Designing a minibinder against dephospho-CoA kinase

The target is dephospho-CoA kinase from Actinomycetes, the enzyme that completes coenzyme A synthesis. The site is a mostly helical surface mixing nonpolar and charged side chains.

Target sequence: MGVPRILITGMSGVGKSTLLSALGDRGHRVIDTDYGPWKTADGLWDEPRVSELLDSVASVVVAGTVENQGRFYDRLDHRVLLSAPEEVILARVAHRTNNPYGRTESDRRDIRLNLRMIEPLLRTRATMELDGTDPVERLADRVEKLLLE

Starting 72-residue binder: QEEDEQERIIAEIIRRLFEALEEEIRKAATGEDDEDDPSRRSKPILSLLELASKIFKKILRFIDFMFPSRRR

Co-folded model of the target and the binder:
Amino acid sequence: MGVPRILITGMSGVGKSTLLSALGDRGHRVIDTDYGPWKTADGLWDEPRVSELLDSVASVVVAGTVENQGRFYDRLDHRVLLSAPEEVILARVAHRTNNPYGRTESDRRDIRLNLRMIEPLLRTRATMELDGTDPVERLADRVEKLLLE
Amino acid sequence: QEEDEQERIIAEIIRRLFEALEEEIRKAATGEDDEDDPSRRSKPILSLLELASKIFKKILRFIDFMFPSRRR
């Protein structure tokens, strides 16, 4: 019997929120740390709050990409990297309506550098990598299998 | 052994940083970045250095938390 705690991590524009929403629609406990009380003003996870969450639940899928997430890696049963080709990321960010970030060349340069520099870091400690260009229900099936192990 | 693997990972990330920065500097010097956005043409190197500094700090913090033995 598992008590799986799963992190879905990946760069902005890869589809973390969409995948998390699909898992929530299936009845799983999901926390999108980009919203609500999970980060401090510095943009890092609020470590006492995240620690309390992980101590208090039977299972959870957490989505986020923050500089201090590695402090919790030994408390996560799975660290799932969601990735997509750079051109797909740039297109998705350019077409979204809820966040203007990604529309200038400076923004695009920022995105390219983060993808090239940070995503490989995320990959070094990932336990699984999923292709963000796959249909979201297929991705949710893959994560749901981890929750049911 | 684990320390050797961590050092190899860090060295590879630093190498990738230099390669990525070299590519972006080359694009800014040749004007490839601003082909469709001429208003960006006049700020290539200073703004790139600011971005590089931000990314480098981010890399260091990710590494610090992912590999706690590195804090020594």
């Amino acid at each position: 019997m598992g008590v799986p705690r799963i992190l879905i991590t990946g760069m902005s524009g890869v589809g973390k929120s969409t995948l998390l929403s699909a898992l929530g629609d299936r009845g799983h406990r999901v926390i999108d740390t980009d919203y609500g009380p999970w980060k401090t003003a510095d943009g890092l996870w609020d470590e006492p709050r995240v620690s309390e969450l992980l101590d208090s639940v039977a299972s959870v899928v957490v989505a986020g990409t923050v500089e201090n997430q590695g402090r919790f890696y030994d408390r996560l049963d799975h660290r799932v990297l969601l990735s997509a080709p750079e051109e797909v990321i740039l297109a998705r960010v350019a077409h979204r309506t809820n966040n203007p970030y990604g529309r200038t060349e400076s923004d695009r340069r920022d995105i390219r550098l983060n993808l090239r520099m940070i995503e490989p870091l995320l990959r070094t400690r990932a336990t699984m990598e999923l292709d963000g260009t796959d249909p979201v229900e297929r991705l949710a099936d893959r994560v749901e299998k981890l929750l049911l192990e | 052994q684990e320390e050797d693997e961590q050092e190899r990972i860090i060295a590879e990330i630093i190498r990738r940083l230099f390669e990525a920065l070299e590519e972006e500097i080359r694009k800014a010097a040749t004007g490839e970045d601003d082909e469709d956005d001429p208003s960006r043409r006049s700020k290539p190197i200073l703004s790139l250095l600011e971005l590089a500094s931000k990314i480098f700090k981010k890399i260091l913090r990710f590494i610090d938390f992912m590999f706690p033995s590195r804090r020594r």

Both binder helices face the target stretch from Arg109 to Arg125, and the second also reaches target Val66 to Tyr73. All structures and outcomes here come from model predictions, and none from experiment.

Each variant is compared with the reference, the best design so far. Replacements are always in the binder, and the residues they contact are the target's.

Q: Binder Leu17, in the first helix, rests against target Met117. What does Leu17Thr do?

A: The modelled interface improves, and this variant becomes the reference. The smaller threonine still touches Met117. Neighboring contacts are both gained and lost, leaving no clear explanation.

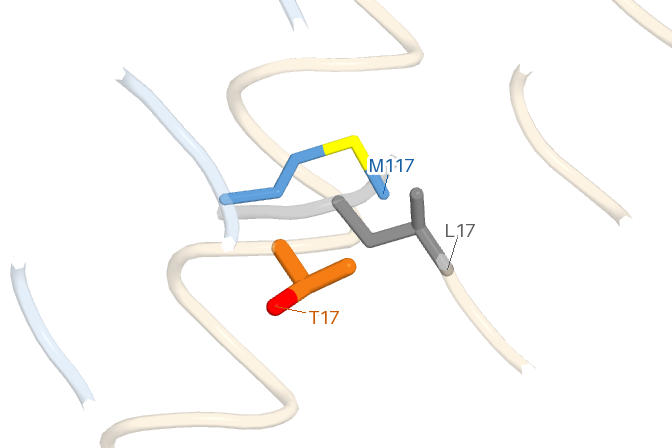
Leu17Thr beside target Met117, with the old side chain gray, the new one orange and target residues blue. Each close-up shows one of several predicted models, with close polar atoms joined by dashes; the text goes by what most predictions agree on, which may be fewer bonds.

Q: Binder Arg61, in the second helix, forms a salt bridge with target Glu67. How does Arg61Gly fare?

A: It is predicted to diminish binding, so Arg61 stays. Glycine hardly reaches Glu67. The lost charge pair is the likely cost, and glycine may also loosen the helix.

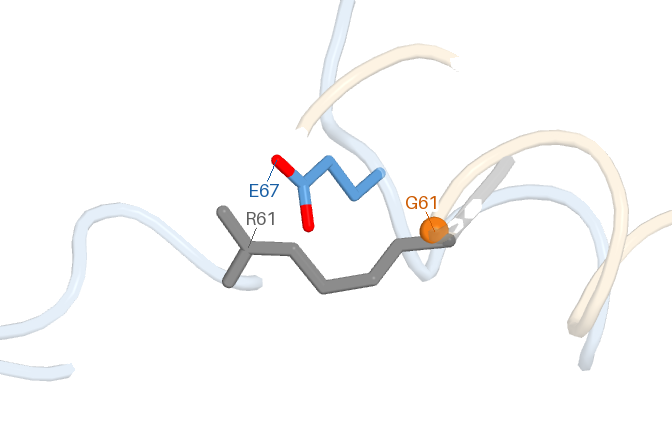
Arg61Gly beside target Glu67.

Q: Binder Met66 ends the second helix, touching target Tyr73, Leu121, Leu122 and Arg125. What follows from Met66Gln?

A: The replacement is computed to be unfavorable and is dropped. Glutamine keeps Tyr73 and a backbone hydrogen bond to Arg125 but leaves both leucines. In this setting, a polar amide seems a poorer partner for them.

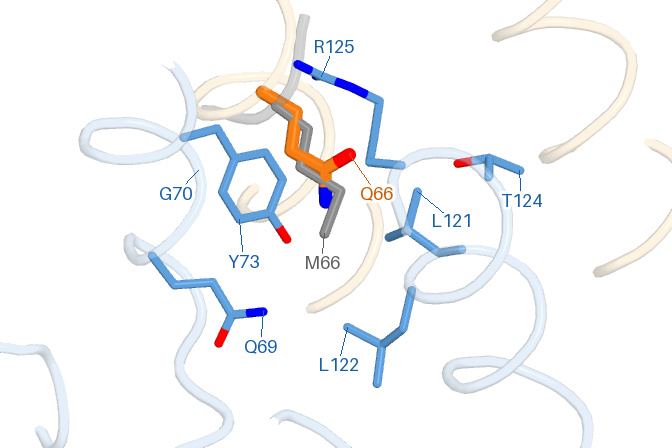
Met66Gln with target Tyr73, Leu121, Leu122 and Arg125.

Q: Binder Leu51 touches target Arg109, Asp110 and Leu113, binder Lys58 touches Glu67 and Ile118, and binder Phe67 touches Arg125. What about Leu51Phe + Lys58Arg + Phe67Ala?

A: The modelled interface deteriorates sharply. Phe51 keeps the same partners, and Arg58 trades Ile118 for a salt bridge to Glu67 and a hydrogen bond to Asn114. Ala67 holds no lasting contact. Lost nonpolar contact may outweigh the polar gains, but no single replacement can be blamed.

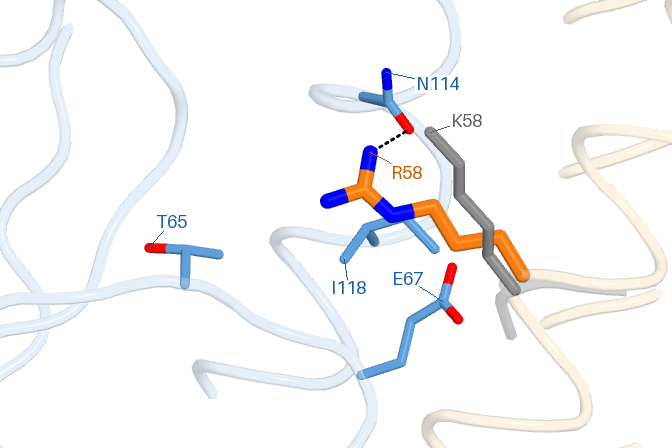
Lys58Arg with target Glu67, Asn114 and Ile118.

Q: Binder Arg16, in the first helix, only grazes target Pro120. What does Arg16Asn bring?

A: This variant is predicted to bind more tightly and becomes the reference. Asparagine hydrogen-bonds to the backbone of Arg116. A short, neutral amide plausibly suits this arginine-rich surface better than another positive charge.

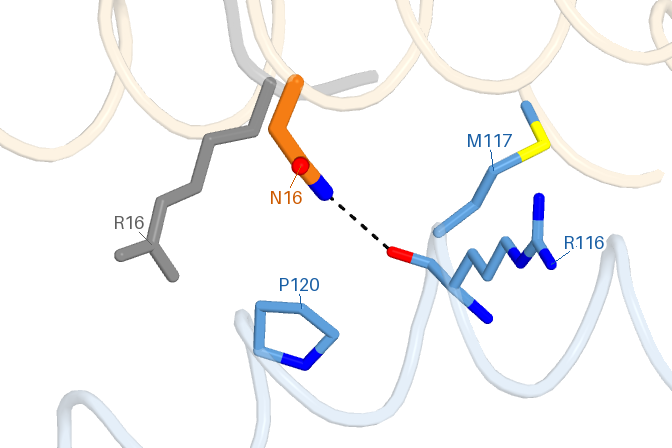
Arg16Asn with target Arg116, Met117 and Pro120.

Q: Binder Glu24, in the first helix, pairs with target Arg109, Arg112 and Arg116 and touches Leu113. How does Glu24Gln compare?

A: It is computed to be strongly unfavorable. Glutamine makes no persistent contact. Since it has nearly the shape of glutamate, the negative charge is probably what the arginine cluster needs.

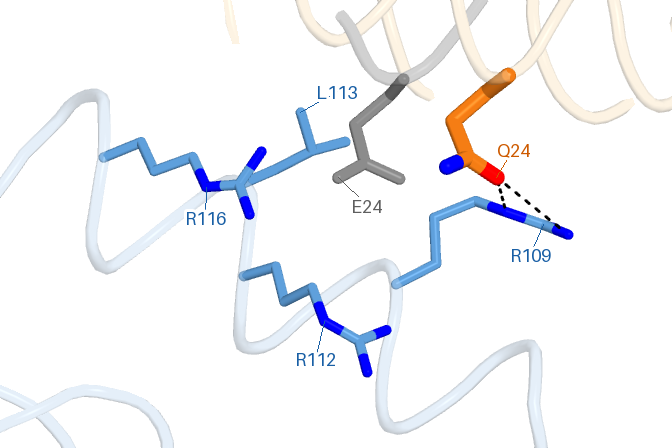
Glu24Gln with target Arg109, Arg112, Leu113 and Arg116.

Q: Binder Ile59 touches target Met117, binder Phe62 nestles among Val66, Glu67, Gln69, Ile118, Leu121 and Leu122, and binder Met66 lies by Tyr73 and the same leucines. What happens with Ile59Trp + Phe62Ile + Met66Tyr?

A: The variant is predicted to bind far more weakly. The binder cannot be placed with confidence, so no new contacts can be described. Reshaping this nonpolar cluster may spoil its fit, though the individual effects are unknown.

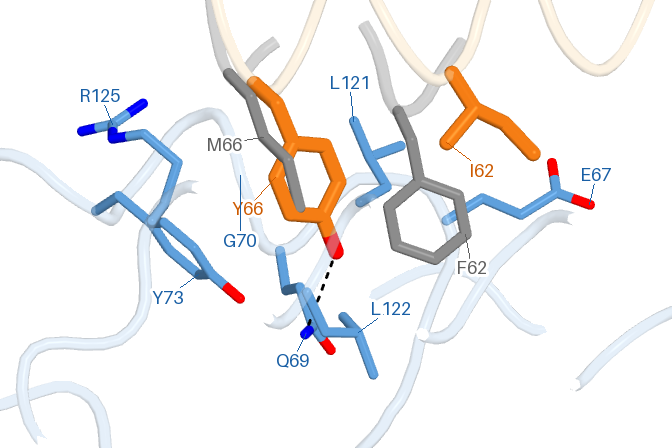
Phe62Ile and Met66Tyr with target Glu67, Tyr73, Leu121 and Leu122.

Q: Binder Ile55, midway along the second helix, meets target Leu113, Asn114, Met117 and Ile118. What is the effect of Ile55Thr?

A: Predicted binding is about unchanged, and the reference stands. Threonine retains only Met117, while binder Lys58 gains a hydrogen bond to Asn114, which may compensate.

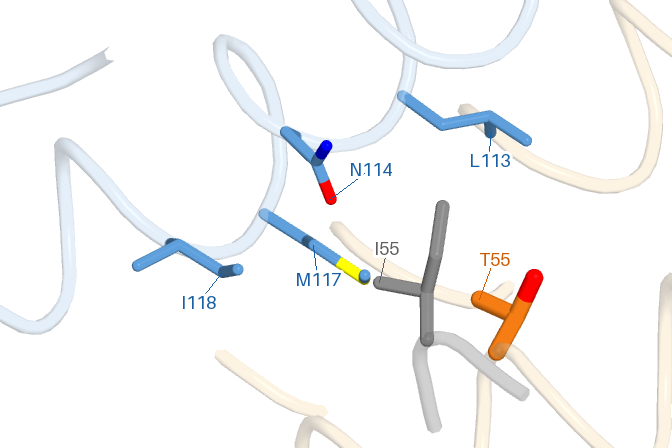
Ile55Thr with target Leu113, Asn114, Met117 and Ile118.

Q: Binder Lys27 sits near target Arg112 and Arg116, binder Leu51 touches Asp110 and Leu113, and binder Phe65 lies over Asn68, Gly70 and Arg71. What comes of Lys27Arg + Leu51Gln + Phe65Asn?

A: Together they are predicted to boost binding, and all enter the reference. Arg27 leans against Arg112 despite their like charges. Gln51 hydrogen-bonds to Ser106 and Arg109, and Asn65 to target Arg71 and the Glu67 backbone. The binder's own Arg71 gains a salt bridge to Asp74. Amides likely suit these polar borders, but the credit belongs to the set.

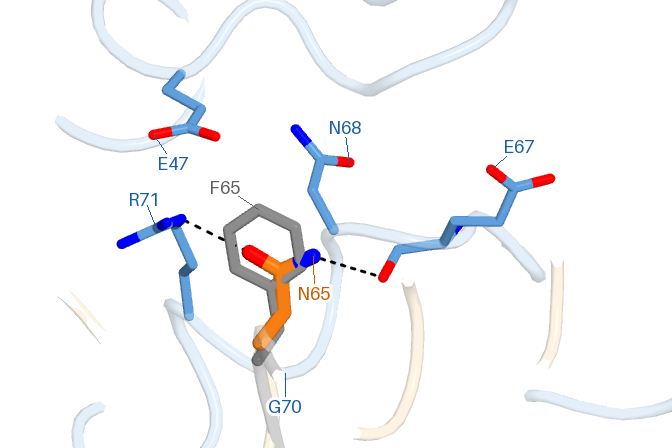
Phe65Asn with target Glu67, Asn68, Gly70 and Arg71.

Q: Binder Met66 now touches target Tyr73 and Leu121 and bonds through its backbone to Arg125. What does Met66Gln do in this setting?

A: The modelled interface holds about level, and methionine stays. Glutamine again keeps Tyr73 and the backbone bond. Methionine no longer reaches Leu122 in this reference, so there may be less to lose than before.

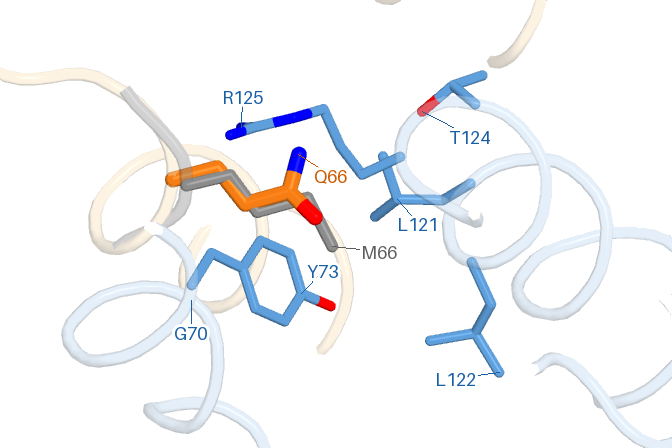
Met66Gln with target Tyr73, Leu121, Leu122 and Arg125.

Q: Binder Arg27 touches target Arg112, binder Gln51 bonds to Ser106 and Arg109, and binder Met66 meets Tyr73 and Leu121. How does Arg27Gln + Gln51Asn + Met66Leu fare?

A: A large drop in binding is predicted. Gln27 loses steady contact, and the shorter Asn51 merely brushes Asp110. Leu66 keeps methionine's partners, so suspicion falls on the other two positions, without proof.

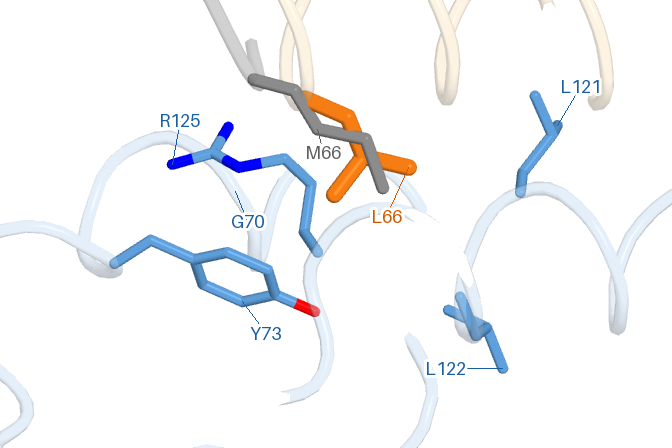
Met66Leu with target Tyr73, Leu121 and Arg125.

Q: Binder Glu23 skims target Arg116, binder Asp33 sits in a loop near Glu105, and binder Leu48 rests on Arg109 and Leu113. What about Glu23Pro + Asp33Glu + Leu48Glu?

A: The combination is computed to be unfavorable. Glu48 forms a salt bridge with Arg109 but leaves Leu113, and neither Pro23 nor Glu33 keeps a stable contact. Proline may disturb the first helix, as its neighbor Glu24 loses Arg112, though the causes cannot be separated.

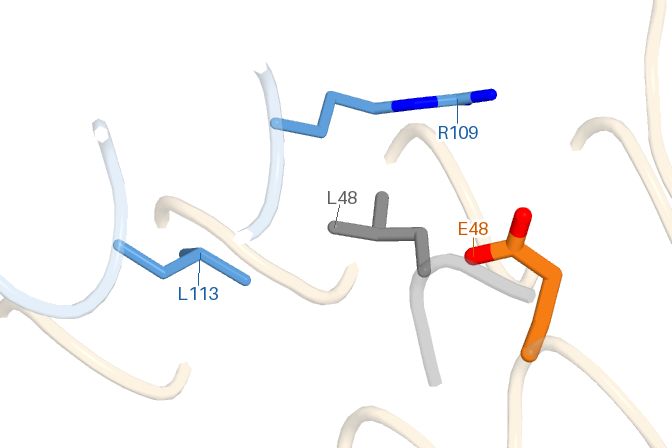
Leu48Glu with target Arg109 and Leu113.

Q: Binder Asn65 hydrogen-bonds to target Arg71 and the Glu67 backbone. What does Asn65Lys do?

A: It makes little predicted difference and is not kept. Lysine gives up the side-chain hydrogen bonds and brings like charge near target Arg71. It preserves the backbone bond to that residue and contact with Asn68 and Gly70, which may be enough.

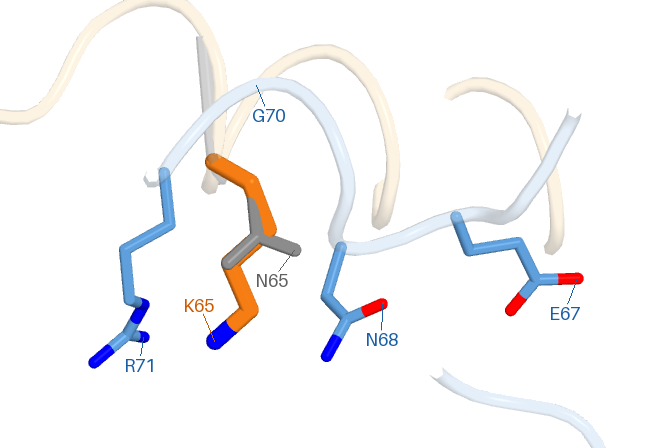
Asn65Lys with target Glu67, Asn68, Gly70 and Arg71.

Q: Binder Thr17 lies against target Met117. What is the effect of Thr17Tyr?

A: The modelled interface improves, making this the reference. Tyrosine also touches Met117, and binder Glu23 regains a salt bridge to Arg116. Aromatic rings often pair well with methionine, but small threonine also outdid leucine, so size alone cannot explain this position.

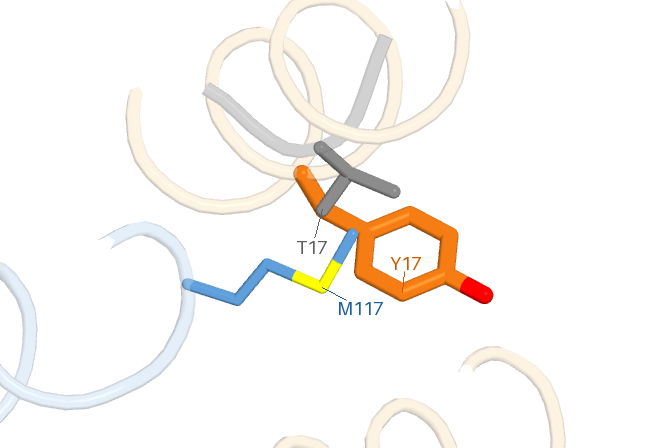
Thr17Tyr beside target Met117.

Q: Binder Glu24 pairs with target Arg112 and Arg116 and touches Leu113. What follows from Glu24Arg?

A: Binding is predicted to be much weaker. Arginine loses the salt bridges and scarcely meets Leu113. As with glutamine, the missing negative charge is the likely cause, perhaps now compounded by repulsion.

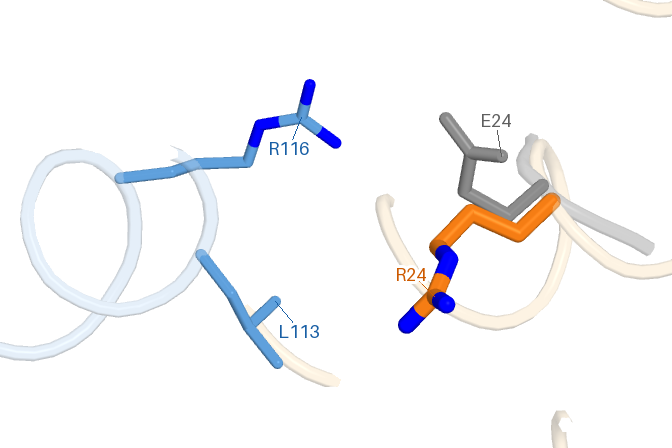
Glu24Arg with target Leu113 and Arg116, the old binder laid onto the new pose.

Q: Binder Ala20 touches target Met117, binder Ser47 hydrogen-bonds to Arg109, and binder Phe67, just past the second helix, covers Leu121 and Arg125. What comes of Ala20Gly + Ser47Glu + Phe67Tyr?

A: The modelled interface deteriorates greatly, and the binder shifts position. Gly20 leaves Met117, Glu47 has no lasting partner, and Tyr67 trades Leu121 for a hydrogen bond to Thr124. Glycine in the helix and a more polar ring are both plausible causes, neither tested alone.

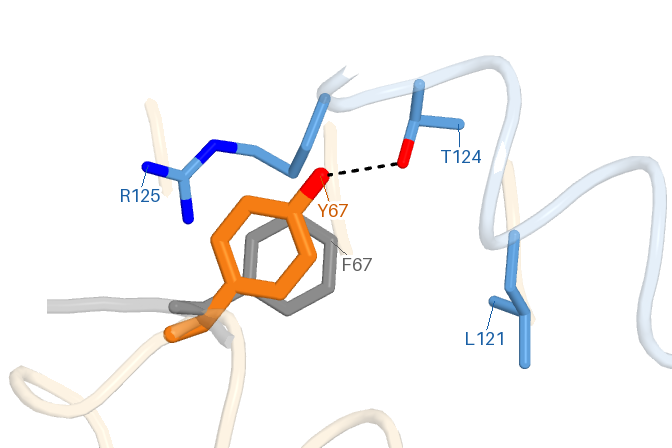
Phe67Tyr with target Leu121, Thr124 and Arg125.

Q: Binder Glu23 forms a salt bridge with target Arg116. How does Glu23Arg compare?

A: It is computed to be roughly neutral, and Glu23 stays. Arginine puts like charge beside Arg116 while other contacts hold. This salt bridge appears much less important than those of neighboring Glu24.

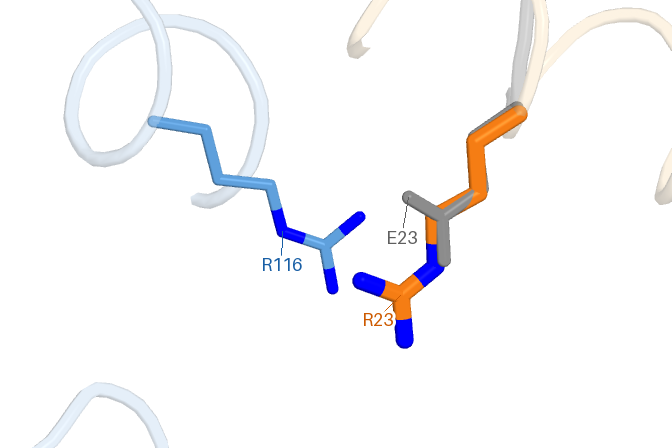
Glu23Arg beside target Arg116.

Q: Binder Ser47, early in the second helix, hydrogen-bonds to target Arg109. What does Ser47Glu do alone?

A: Predicted binding hardly moves, so serine remains. Glutamate pairs with Arg109 and hydrogen-bonds to Ser106, apparently an even exchange. This replacement alone is therefore unlikely to explain the loss seen alongside Ala20Gly + Phe67Tyr.

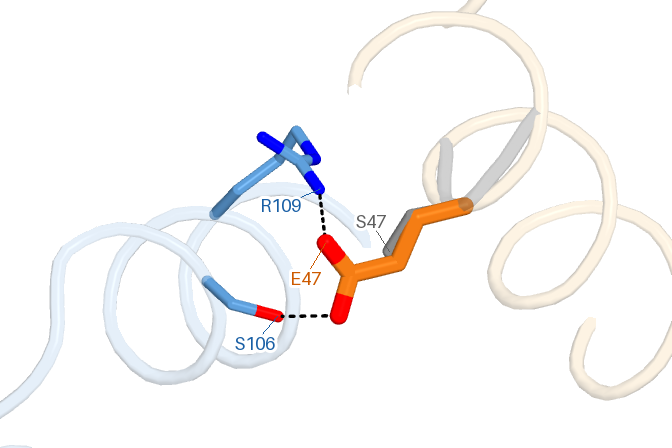
Ser47Glu with target Ser106 and Arg109.

The best design carries Arg16Asn + Leu17Tyr + Lys27Arg + Leu51Gln + Phe65Asn. It has a confidently modelled interface and is predicted to bind far more tightly than the start.

Final binder: QEEDEQERIIAEIIRNYFEALEEEIRRAATGEDDEDDPSRRSKPILSLLEQASKIFKKILRFIDNMFPSRRR

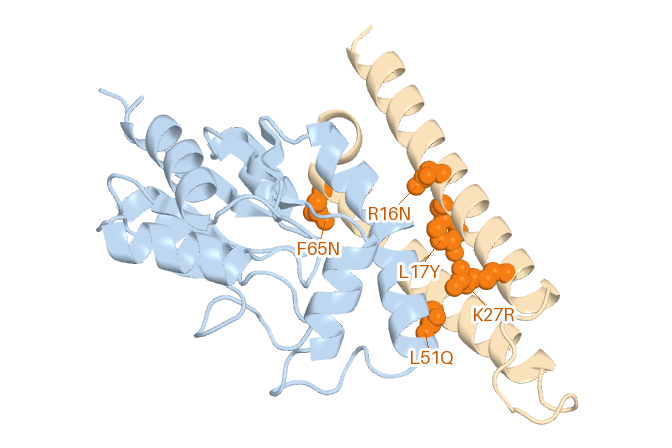
The final complex, target pale blue and binder pale orange, with side chains that differ from the start as orange spheres.

The predictions favor a nonpolar center framed by charge pairs and hydrogen bonds. Binder Ile59, Phe62, Met66 and Phe67 cover the target patch around Met117, Ile118, Leu121 and Leu122, although most were tested only in combination. The clearest needs are a negative charge at binder position 24, facing target Arg112 and Arg116, and arginine at 61, facing target Glu67. Asparagine at 16 and tyrosine at 17 are each favored, while Arg27, Gln51 and Asn65 are supported as a group.

Binder positions 23, 47, 55 and 65 each tolerate the single replacement tried there, and glutamine at 66 depends on its setting. The predictions argue against neutralizing or reversing Glu24 and against reshaping the nonpolar cluster all at once. More tentatively, they discourage glycine or proline in the helices and shortening Gln51 or Phe67.